# Side chains at the interface of a minibinder and a DUF2322 family protein

The target is a DUF2322 family protein from Acidithiobacillaceae.

Target sequence: MTYQQGTTMSTTTLPNIDHVCKLLLYGGPLAQLQGELVKQPDQEISVAVLYQLALRHGVISPTAAREGLALLAAAGPAGDAGRAILERVLAEGDFLAVRVTR

Starting binder sequence: SPIVEGAIEHALLALVILQAKPDEEVVFSKEVLKLYQDDLKELKRESKSKKVKKIIEVLQKVYDLVAAGALTEKLKKKYGKIVLKDLIYLNKIN

Folding the sequences together gives this model.
């Protein structure tokens, strides 16, 4: 089970998130705020992956969540917050849209 | 229904865009916006419901305004009310 494909599947391909203070996640039948993810040193990869998923997919659907979980598979504790969010998307069939704050 | 579920995804993103404050950034690429515009065309063609087709047309108009940079605060308020009602309806029939 290896995804070692040159430049397409490593953390070095993740987007620049220097401008991000936190992610705000919106979903449910009325597009309400469902959660947030603050950029802290110990969860930067979770923030970067969720940001990239929103860029690539528009919303974080179950399809996007599977991609994100693969990206976070080897991230250790820094991936915990991202994995929890994405696993909930899979379990509940949620769609999350992402806003950023600076 | 795959068509209704697709329309819900688009309505969710559109509503988040319409409700965004001027100092907030909704995260998506121009490439995704184009893909979503194309997907709405397909969903409209596949839908057998006149009401769902009309909802898709509203969503197409919102994305067109976003792509053109013409989504004013007045238009956000107008379309925000409409898309919220449409999202509620889509969730009820899903």

All structures and binding outcomes here are computed predictions, and none has been measured experimentally.

## Helix 1 and the surroundings of target Arg99

In the starting binder, Leu15 rests against target Ala31, and Asn91 in helix 4 against target Pro29. What do Leu15Tyr and Asn91Asp do together?

Prediction: The mutant underperforms the starting design in silico. Both new residues keep the same partners, but binder Val16 and Gln19 lose their contacts with target Arg99. The larger ring may shift helix 1, although the new charge could also be responsible. The starting design remains the incumbent, the best so far and the basis for the next mutant.

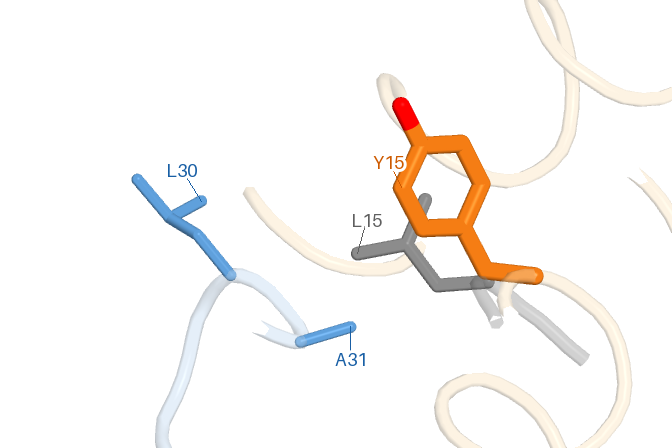
Leu15Tyr near target Leu30 and Ala31, with the old side chain in gray, the new one in orange and target residues in blue. Only one of the repeated predictions is pictured each time, with dashes for its possible hydrogen bonds; the description keeps to bonds found in a majority of the models.

Binder Val16 touches target Tyr26, Ala97 and Arg99, while Val32 in helix 2 touches target Arg56 and His57. How does Val16Tyr with Val32Tyr fare?

Prediction: Predicted affinity falls sharply, and the binder can no longer be placed reliably on the target. At least one site probably lacks room for tyrosine.

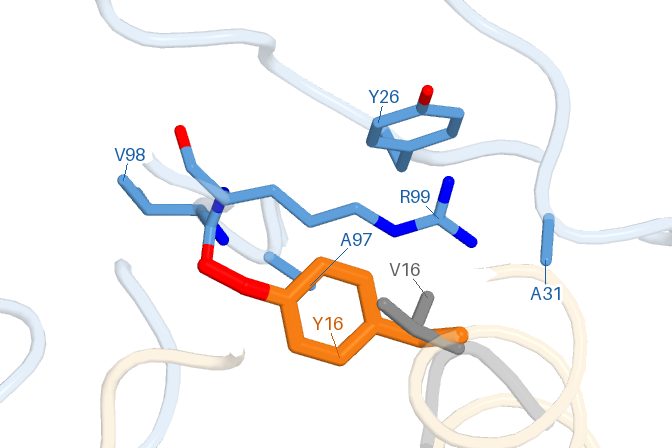
Val16Tyr among target Tyr26, Ala31, Ala97, Val98 and Arg99.

Glu24 in the binder's strand forms a salt bridge with target Arg99, and Phe28 in the following loop grazes target Ala54, Leu55 and Gly58. What follows from Glu24Val and Phe28Ser?

Prediction: The pair is computed to be unfavorable. Val24 still touches Arg99 but cannot pair with its charge, and Ser28 makes no lasting contact. Binder Ser29 loses its backbone-to-backbone hydrogen bond with target Leu55. A new salt bridge from binder Glu25 to target Arg102 apparently does not compensate.

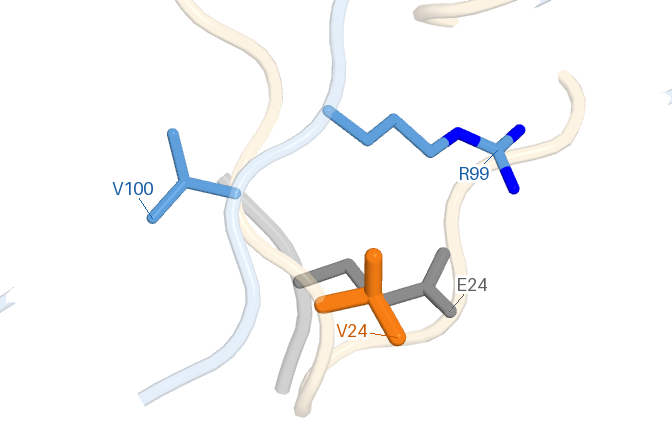
Glu24Val beside target Arg99 and Val100.

Gln19 in binder helix 1 hydrogen-bonds through its backbone to target Arg99. What is the effect of Gln19Arg?

Prediction: This mutation is predicted to improve binding greatly, and the mutant becomes the incumbent. Arg19 hydrogen-bonds instead to the backbone of target Leu30 and Ala31. Its long side chain, tipped with hydrogen-bond donors, plausibly suits the carbonyls of that loop.

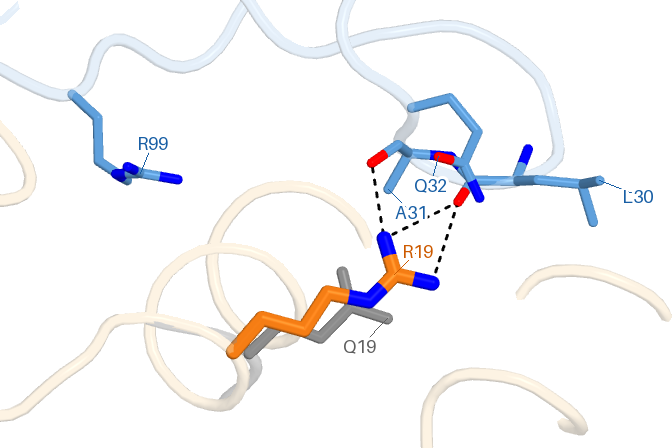
Gln19Arg with target Leu30, Ala31, Gln32 and Arg99.

## The paired strand and the loop after it

Binder Val27 pairs its backbone with target Val98 and nestles among target Tyr51, Ala54, Leu55 and Val98. What happens when Val27Leu is combined with Arg19Met, which replaces the binder residue bonded to target Leu30 and Ala31?

Prediction: The mutant underperforms badly in silico, with no dependable bound arrangement. Methionine cannot supply arginine's hydrogen bonds, and leucine may overfill the space around position 27, but the two effects cannot be separated.

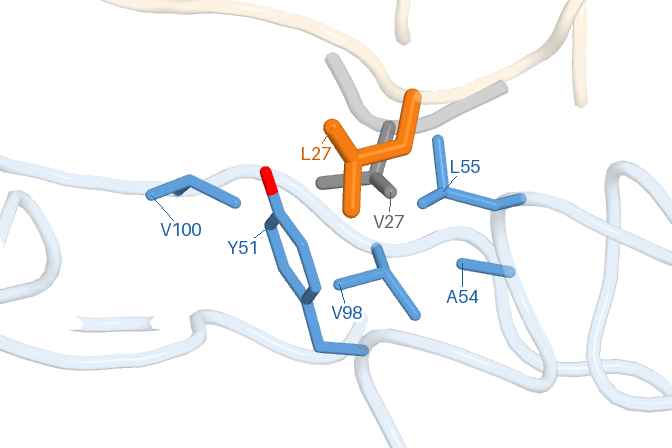
Val27Leu among target Tyr51, Ala54, Leu55, Val98 and Val100.

Binder Ser29 hydrogen-bonds to the backbone of target Leu55 through both its backbone and its side chain. Nearby, binder Val32 lies against target Arg56, His57 and Gly58. How do Ser29Thr and Val32Gln change binding?

Prediction: They are predicted to impair it severely, leaving the binder's position uncertain. Threonine's extra methyl group could crowd the closely bonded loop, or the longer, polar glutamine could fit poorly where valine sat.

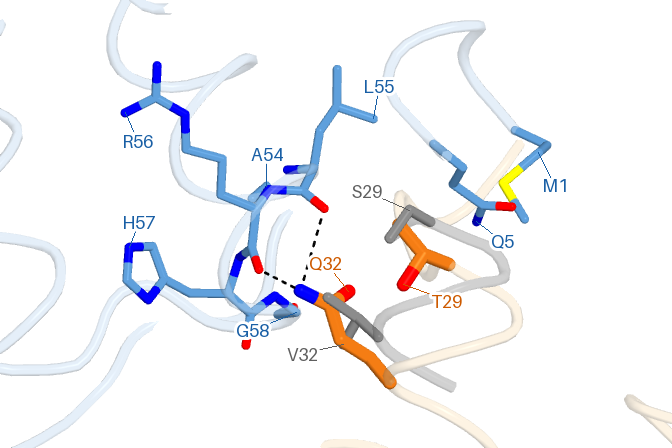
Ser29Thr and Val32Gln near target Ala54, Leu55, Arg56, His57 and Gly58.

What does Val27Trp do alone, at the binder position surrounded by target Tyr51, Ala54, Leu55 and Val98?

Prediction: It is computed to be highly unfavorable, and no trustworthy complex emerges. The indole ring is probably too large to fit while the binder and target strands stay paired.

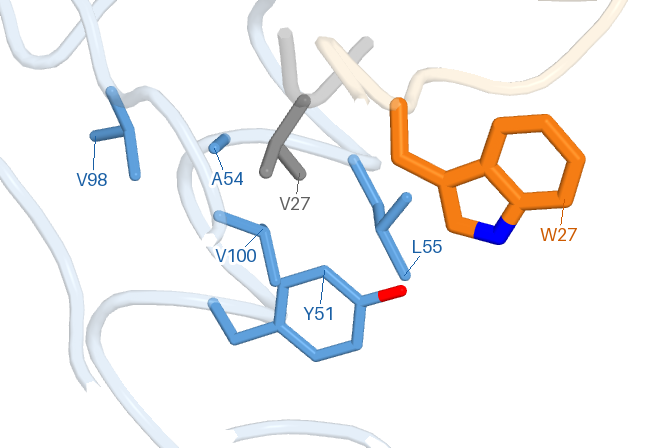
Val27Trp with target Tyr51, Ala54, Leu55, Val98 and Val100.

## Helix 1 opposite target Val59 and Phe95

Binder Leu13 leans on target Val59, and binder Val32 on target Arg56, His57 and Gly58. What comes of making both aromatic, with Leu13Tyr and Val32Phe?

Prediction: Predicted affinity falls steeply. Tyr13 still meets Val59, while Phe32 keeps His57 and Gly58 but loses Arg56. Binder Leu12 leaves target Gly27, and binder Glu25 trades hydrogen bonds with target His19 and Tyr51 for a salt bridge with Arg102. Position 32 may need a small residue, though each larger one has come with a second mutation.

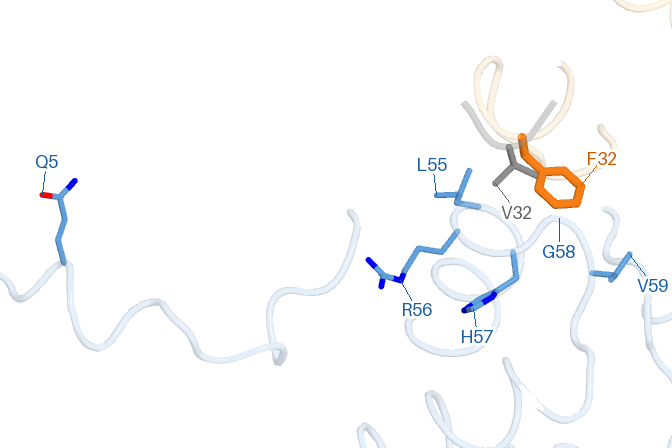
Val32Phe near target Gln5, Leu55, Arg56, His57, Gly58 and Val59.

Glu5, early in binder helix 1, only brushes target Phe95. What does reversing its charge with Glu5Arg do?

Prediction: The mutant underperforms the incumbent by a wide margin in silico. Arg5 is just as peripheral, yet binder Leu13 loses its packing with target Val59, and binder Glu25 its bonds to target His19 and Tyr51. The contacts at position 5 do not explain so large an effect.

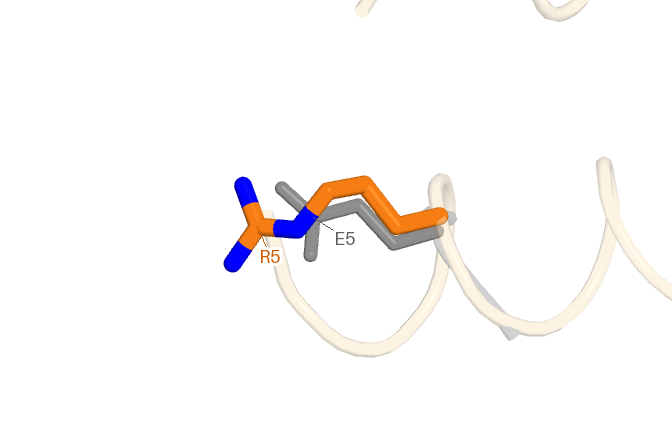
Glu5Arg, with no target residue near enough to be drawn.

How does the binder respond to Leu13Ser, which shortens the side chain resting on target Val59?

Prediction: The mutation is predicted to impair binding strongly. Ser13 hardly reaches Val59, and binder Glu25 loses its bonds to target His19 and Tyr51 and its packing against Val100. A small polar residue probably leaves this hydrophobic spot poorly covered.

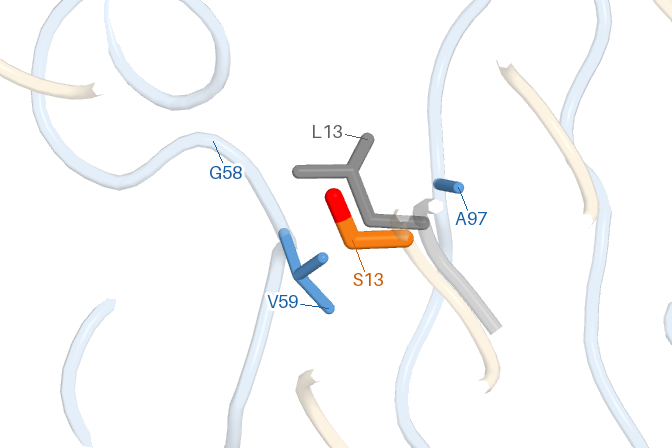
Leu13Ser opposite target Gly58, Val59 and Ala97.

Binder Leu12 contacts target Gly27, Ala31 and Phe95, and binder Arg19 bonds to the backbone of target Leu30 and Ala31. What is the result of Leu12Arg with Arg19Glu?

Prediction: Predicted affinity rises, and both mutations enter the incumbent. Arg12 forms a salt bridge with target Asp94, hydrogen-bonds to the backbone of target Gly28 and Phe95, and lies along Gly28, Pro29, Ala31 and Phe95. Glu19 only skims target Arg99, which gains a hydrogen bond to the backbone of binder Val16 and a contact with binder Ala20. Binder Glu9 and Leu13 loosen from target Val59. Arg12 may take over the job of holding the target loop, making Arg19 dispensable, but neither mutation is tested alone.

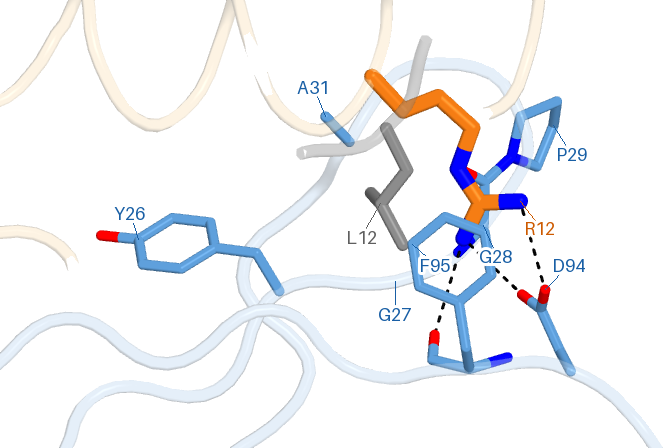
Leu12Arg among target Tyr26, Gly27, Gly28, Pro29, Ala31, Asp94 and Phe95.

Binder Glu9 now sits against target Phe95, while binder Leu13 makes only glancing contact with target Val59 and Ala97. What do Glu9Phe and Leu13Phe do?

Prediction: The mutant outperforms the incumbent in silico and replaces it. Phe9 covers Val59 and Phe95, and Phe13 presses on Val59 and Ala97. Together the rings likely fill out this hydrophobic patch. The earlier mutant with the similar Tyr13 may have suffered from its hydroxyl or from the accompanying Val32Phe.

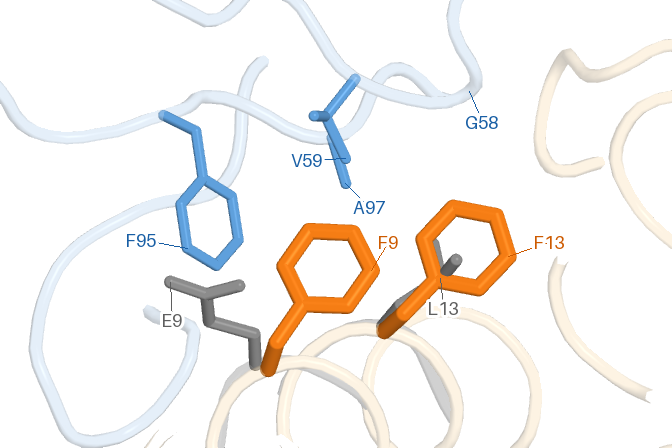
Glu9Phe and Leu13Phe with target Gly58, Val59, Phe95 and Ala97.

## The strand, its flanking loops and helix 4

Binder Asp23, in the loop before the strand, lies at the fringe of target Val100, Thr101 and Arg102. Binder Glu25 pairs its backbone with Val100 and its charge with Arg102. How do Asp23Met and Glu25Asp fare?

Prediction: Predicted affinity is about level, and the incumbent stays. Met23 remains marginal, and Asp25 keeps both interactions, so a shorter acid seems to serve.

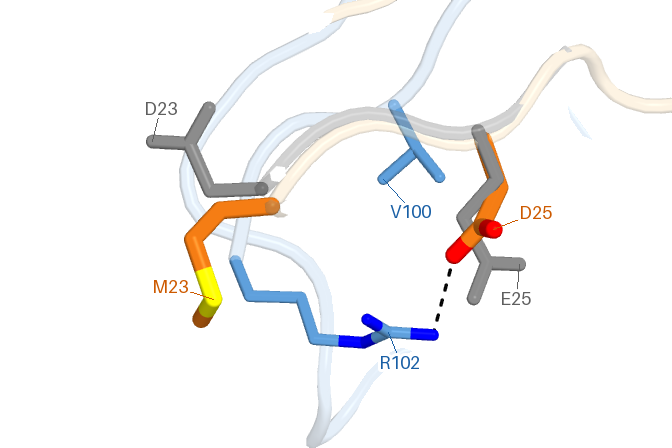
Asp23Met and Glu25Asp beside target Val100 and Arg102.

What if both of these binder acids near target Val100 and Arg102 become nonpolar, through Asp23Leu and Glu25Met?

Prediction: The pair is computed to be roughly neutral and is not kept. Leu23 scarcely meets the target, while Met25 gives up the salt bridge but retains the backbone bond to Val100. The bridge may be worth little, as is common for charge pairs exposed to water.

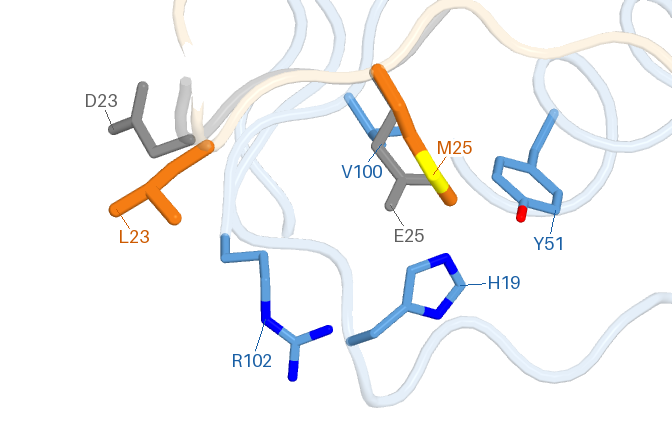
Asp23Leu and Glu25Met with target His19, Tyr51, Val100 and Arg102.

Binder Val27 now contacts target Tyr51, Ala54, Leu55, Val98 and Val100, and Leu87 in binder helix 4 touches target Leu30. What follows from Val27Ile and Leu87Trp?

Prediction: A large fall in predicted affinity follows. Ile27 keeps its backbone bond to Val98 but no longer packs against it. Trp87 adds packing and a hydrogen bond to the backbone of target Pro29, while binder Arg12 loses its packing with target Gly28 and Ala31 and its bond to Phe95. Isoleucine may crowd its pocket, or tryptophan may disturb the loop that Arg12 holds.

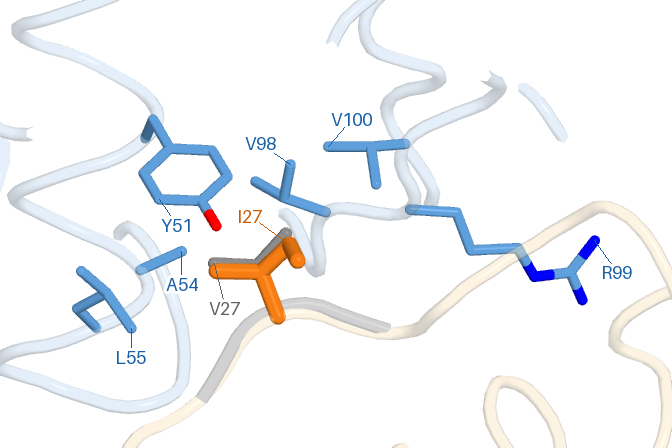
Val27Ile among target Tyr51, Ala54, Leu55, Val98, Arg99 and Val100.

What does Glu25Arg do, given that binder Glu25 has a backbone bond with target Val100 and a salt bridge with target Arg102?

Prediction: The mutant roughly ties the incumbent in silico and is set aside. The salt bridge disappears and the backbone bond persists. Since even reversed charge is tolerated, position 25 probably contributes mainly through its backbone.

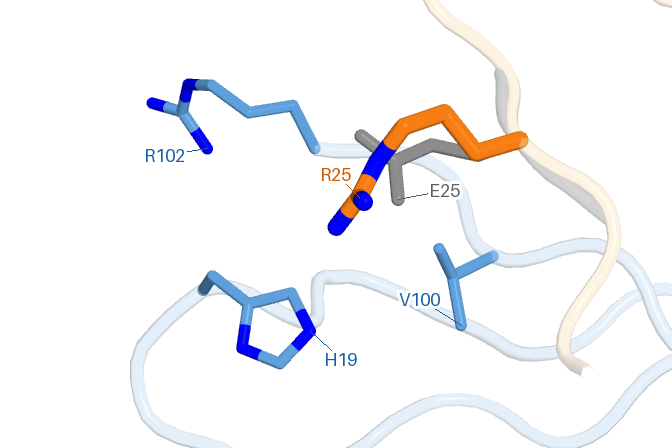
Glu25Arg near target His19, Val100 and Arg102.

Binder Phe28 lightly touches target Ala54, Leu55 and Gly58, and Tyr36 in binder helix 2 hydrogen-bonds to the backbone of target His57. What is the effect of Phe28Ile with Tyr36Phe?

Prediction: Predicted binding is essentially unchanged, so the incumbent stands. Without the hydroxyl the bond to His57 is gone, but Ile28 and Phe36 both settle against Gly58. Binder Val32 shifts from target His57 and Gly58 to Arg56. The new packing may offset the lost bond.

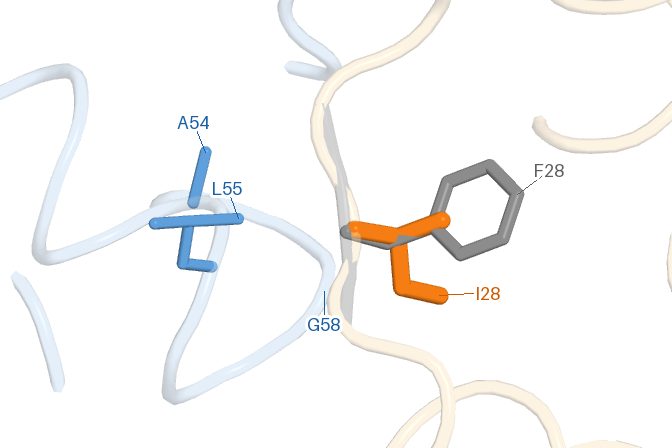
Phe28Ile beside target Ala54, Leu55 and Gly58.

What happens when the same loosely engaged binder loop residue turns polar, Phe28Asn, and Leu87Tyr replaces the binder leucine resting on target Leu30?

Prediction: The combination is computed to be very unfavorable. Asn28 only grazes target Ala54 and Leu55, and binder Ser29 loses its backbone-to-backbone bond with Leu55. Tyr87 leaves Leu30 to lie against target Pro29 and bond to its backbone. Ser29 lost the same bond in the mutant containing Phe28Ser, which suggests that a hydrophobic residue at 28 supports the loop, though Tyr87 may share the blame.

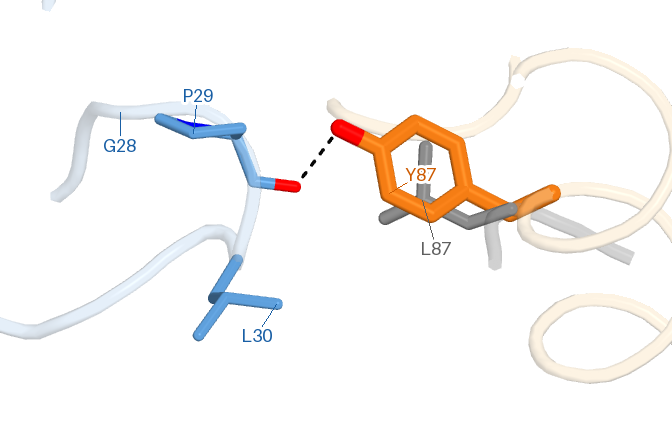
Leu87Tyr with target Gly28, Pro29 and Leu30.

## The whole interface

The best design overall carries Glu9Phe, Leu12Arg, Leu13Phe and Gln19Glu relative to the start. It far outperforms the starting design in silico, and its interface is modelled with confidence.

Final binder sequence: SPIVEGAIFHARFALVILEAKPDEEVVFSKEVLKLYQDDLKELKRESKSKKVKKIIEVLQKVYDLVAAGALTEKLKKKYGKIVLKDLIYLNKIN

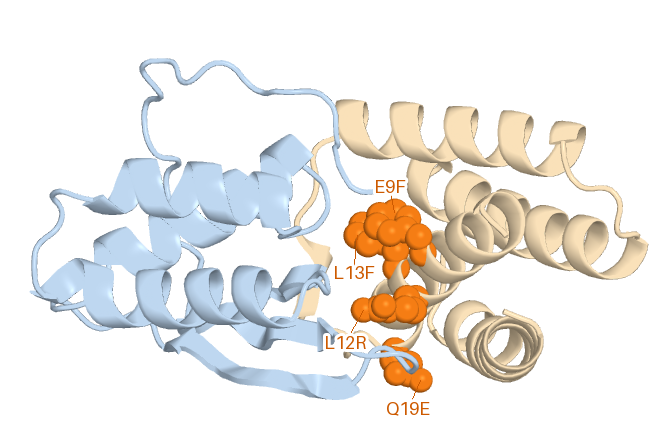
The final complex, with the target in pale blue, the binder in pale orange and the side chains that differ from the start as orange spheres.

On binder helix 1, the predictions favor large hydrophobic side chains at positions 9 and 13, covering target Val59, Phe95 and Ala97. They also favor an arginine that bonds to the backbone of the target loop from Gly28 to Ala31. Position 19 can supply it, but the preferred combination is Glu19 with Arg12, which also reaches target Asp94.

Along the binder's strand, they favor backbone pairing of positions 25 and 27 with target Val100 and Val98, a compact valine at 27 and, less certainly, an acid at 24 facing target Arg99. In the next loop, a hydrophobic residue at 28 appears to help Ser29 stay bonded to target Leu55. Binder positions 23 and 25 accept varied side chains, and the hydroxyl of Tyr36 seems dispensable, at least alongside Ile28.

The clearest things to avoid in the binder, each tested alone, are tryptophan at 27, serine at 13 and arginine at 5. The predictions also lean against larger residues at 16, 29 and 32, polar ones at 28 and aromatic ones at 87, although that evidence comes only from paired mutations.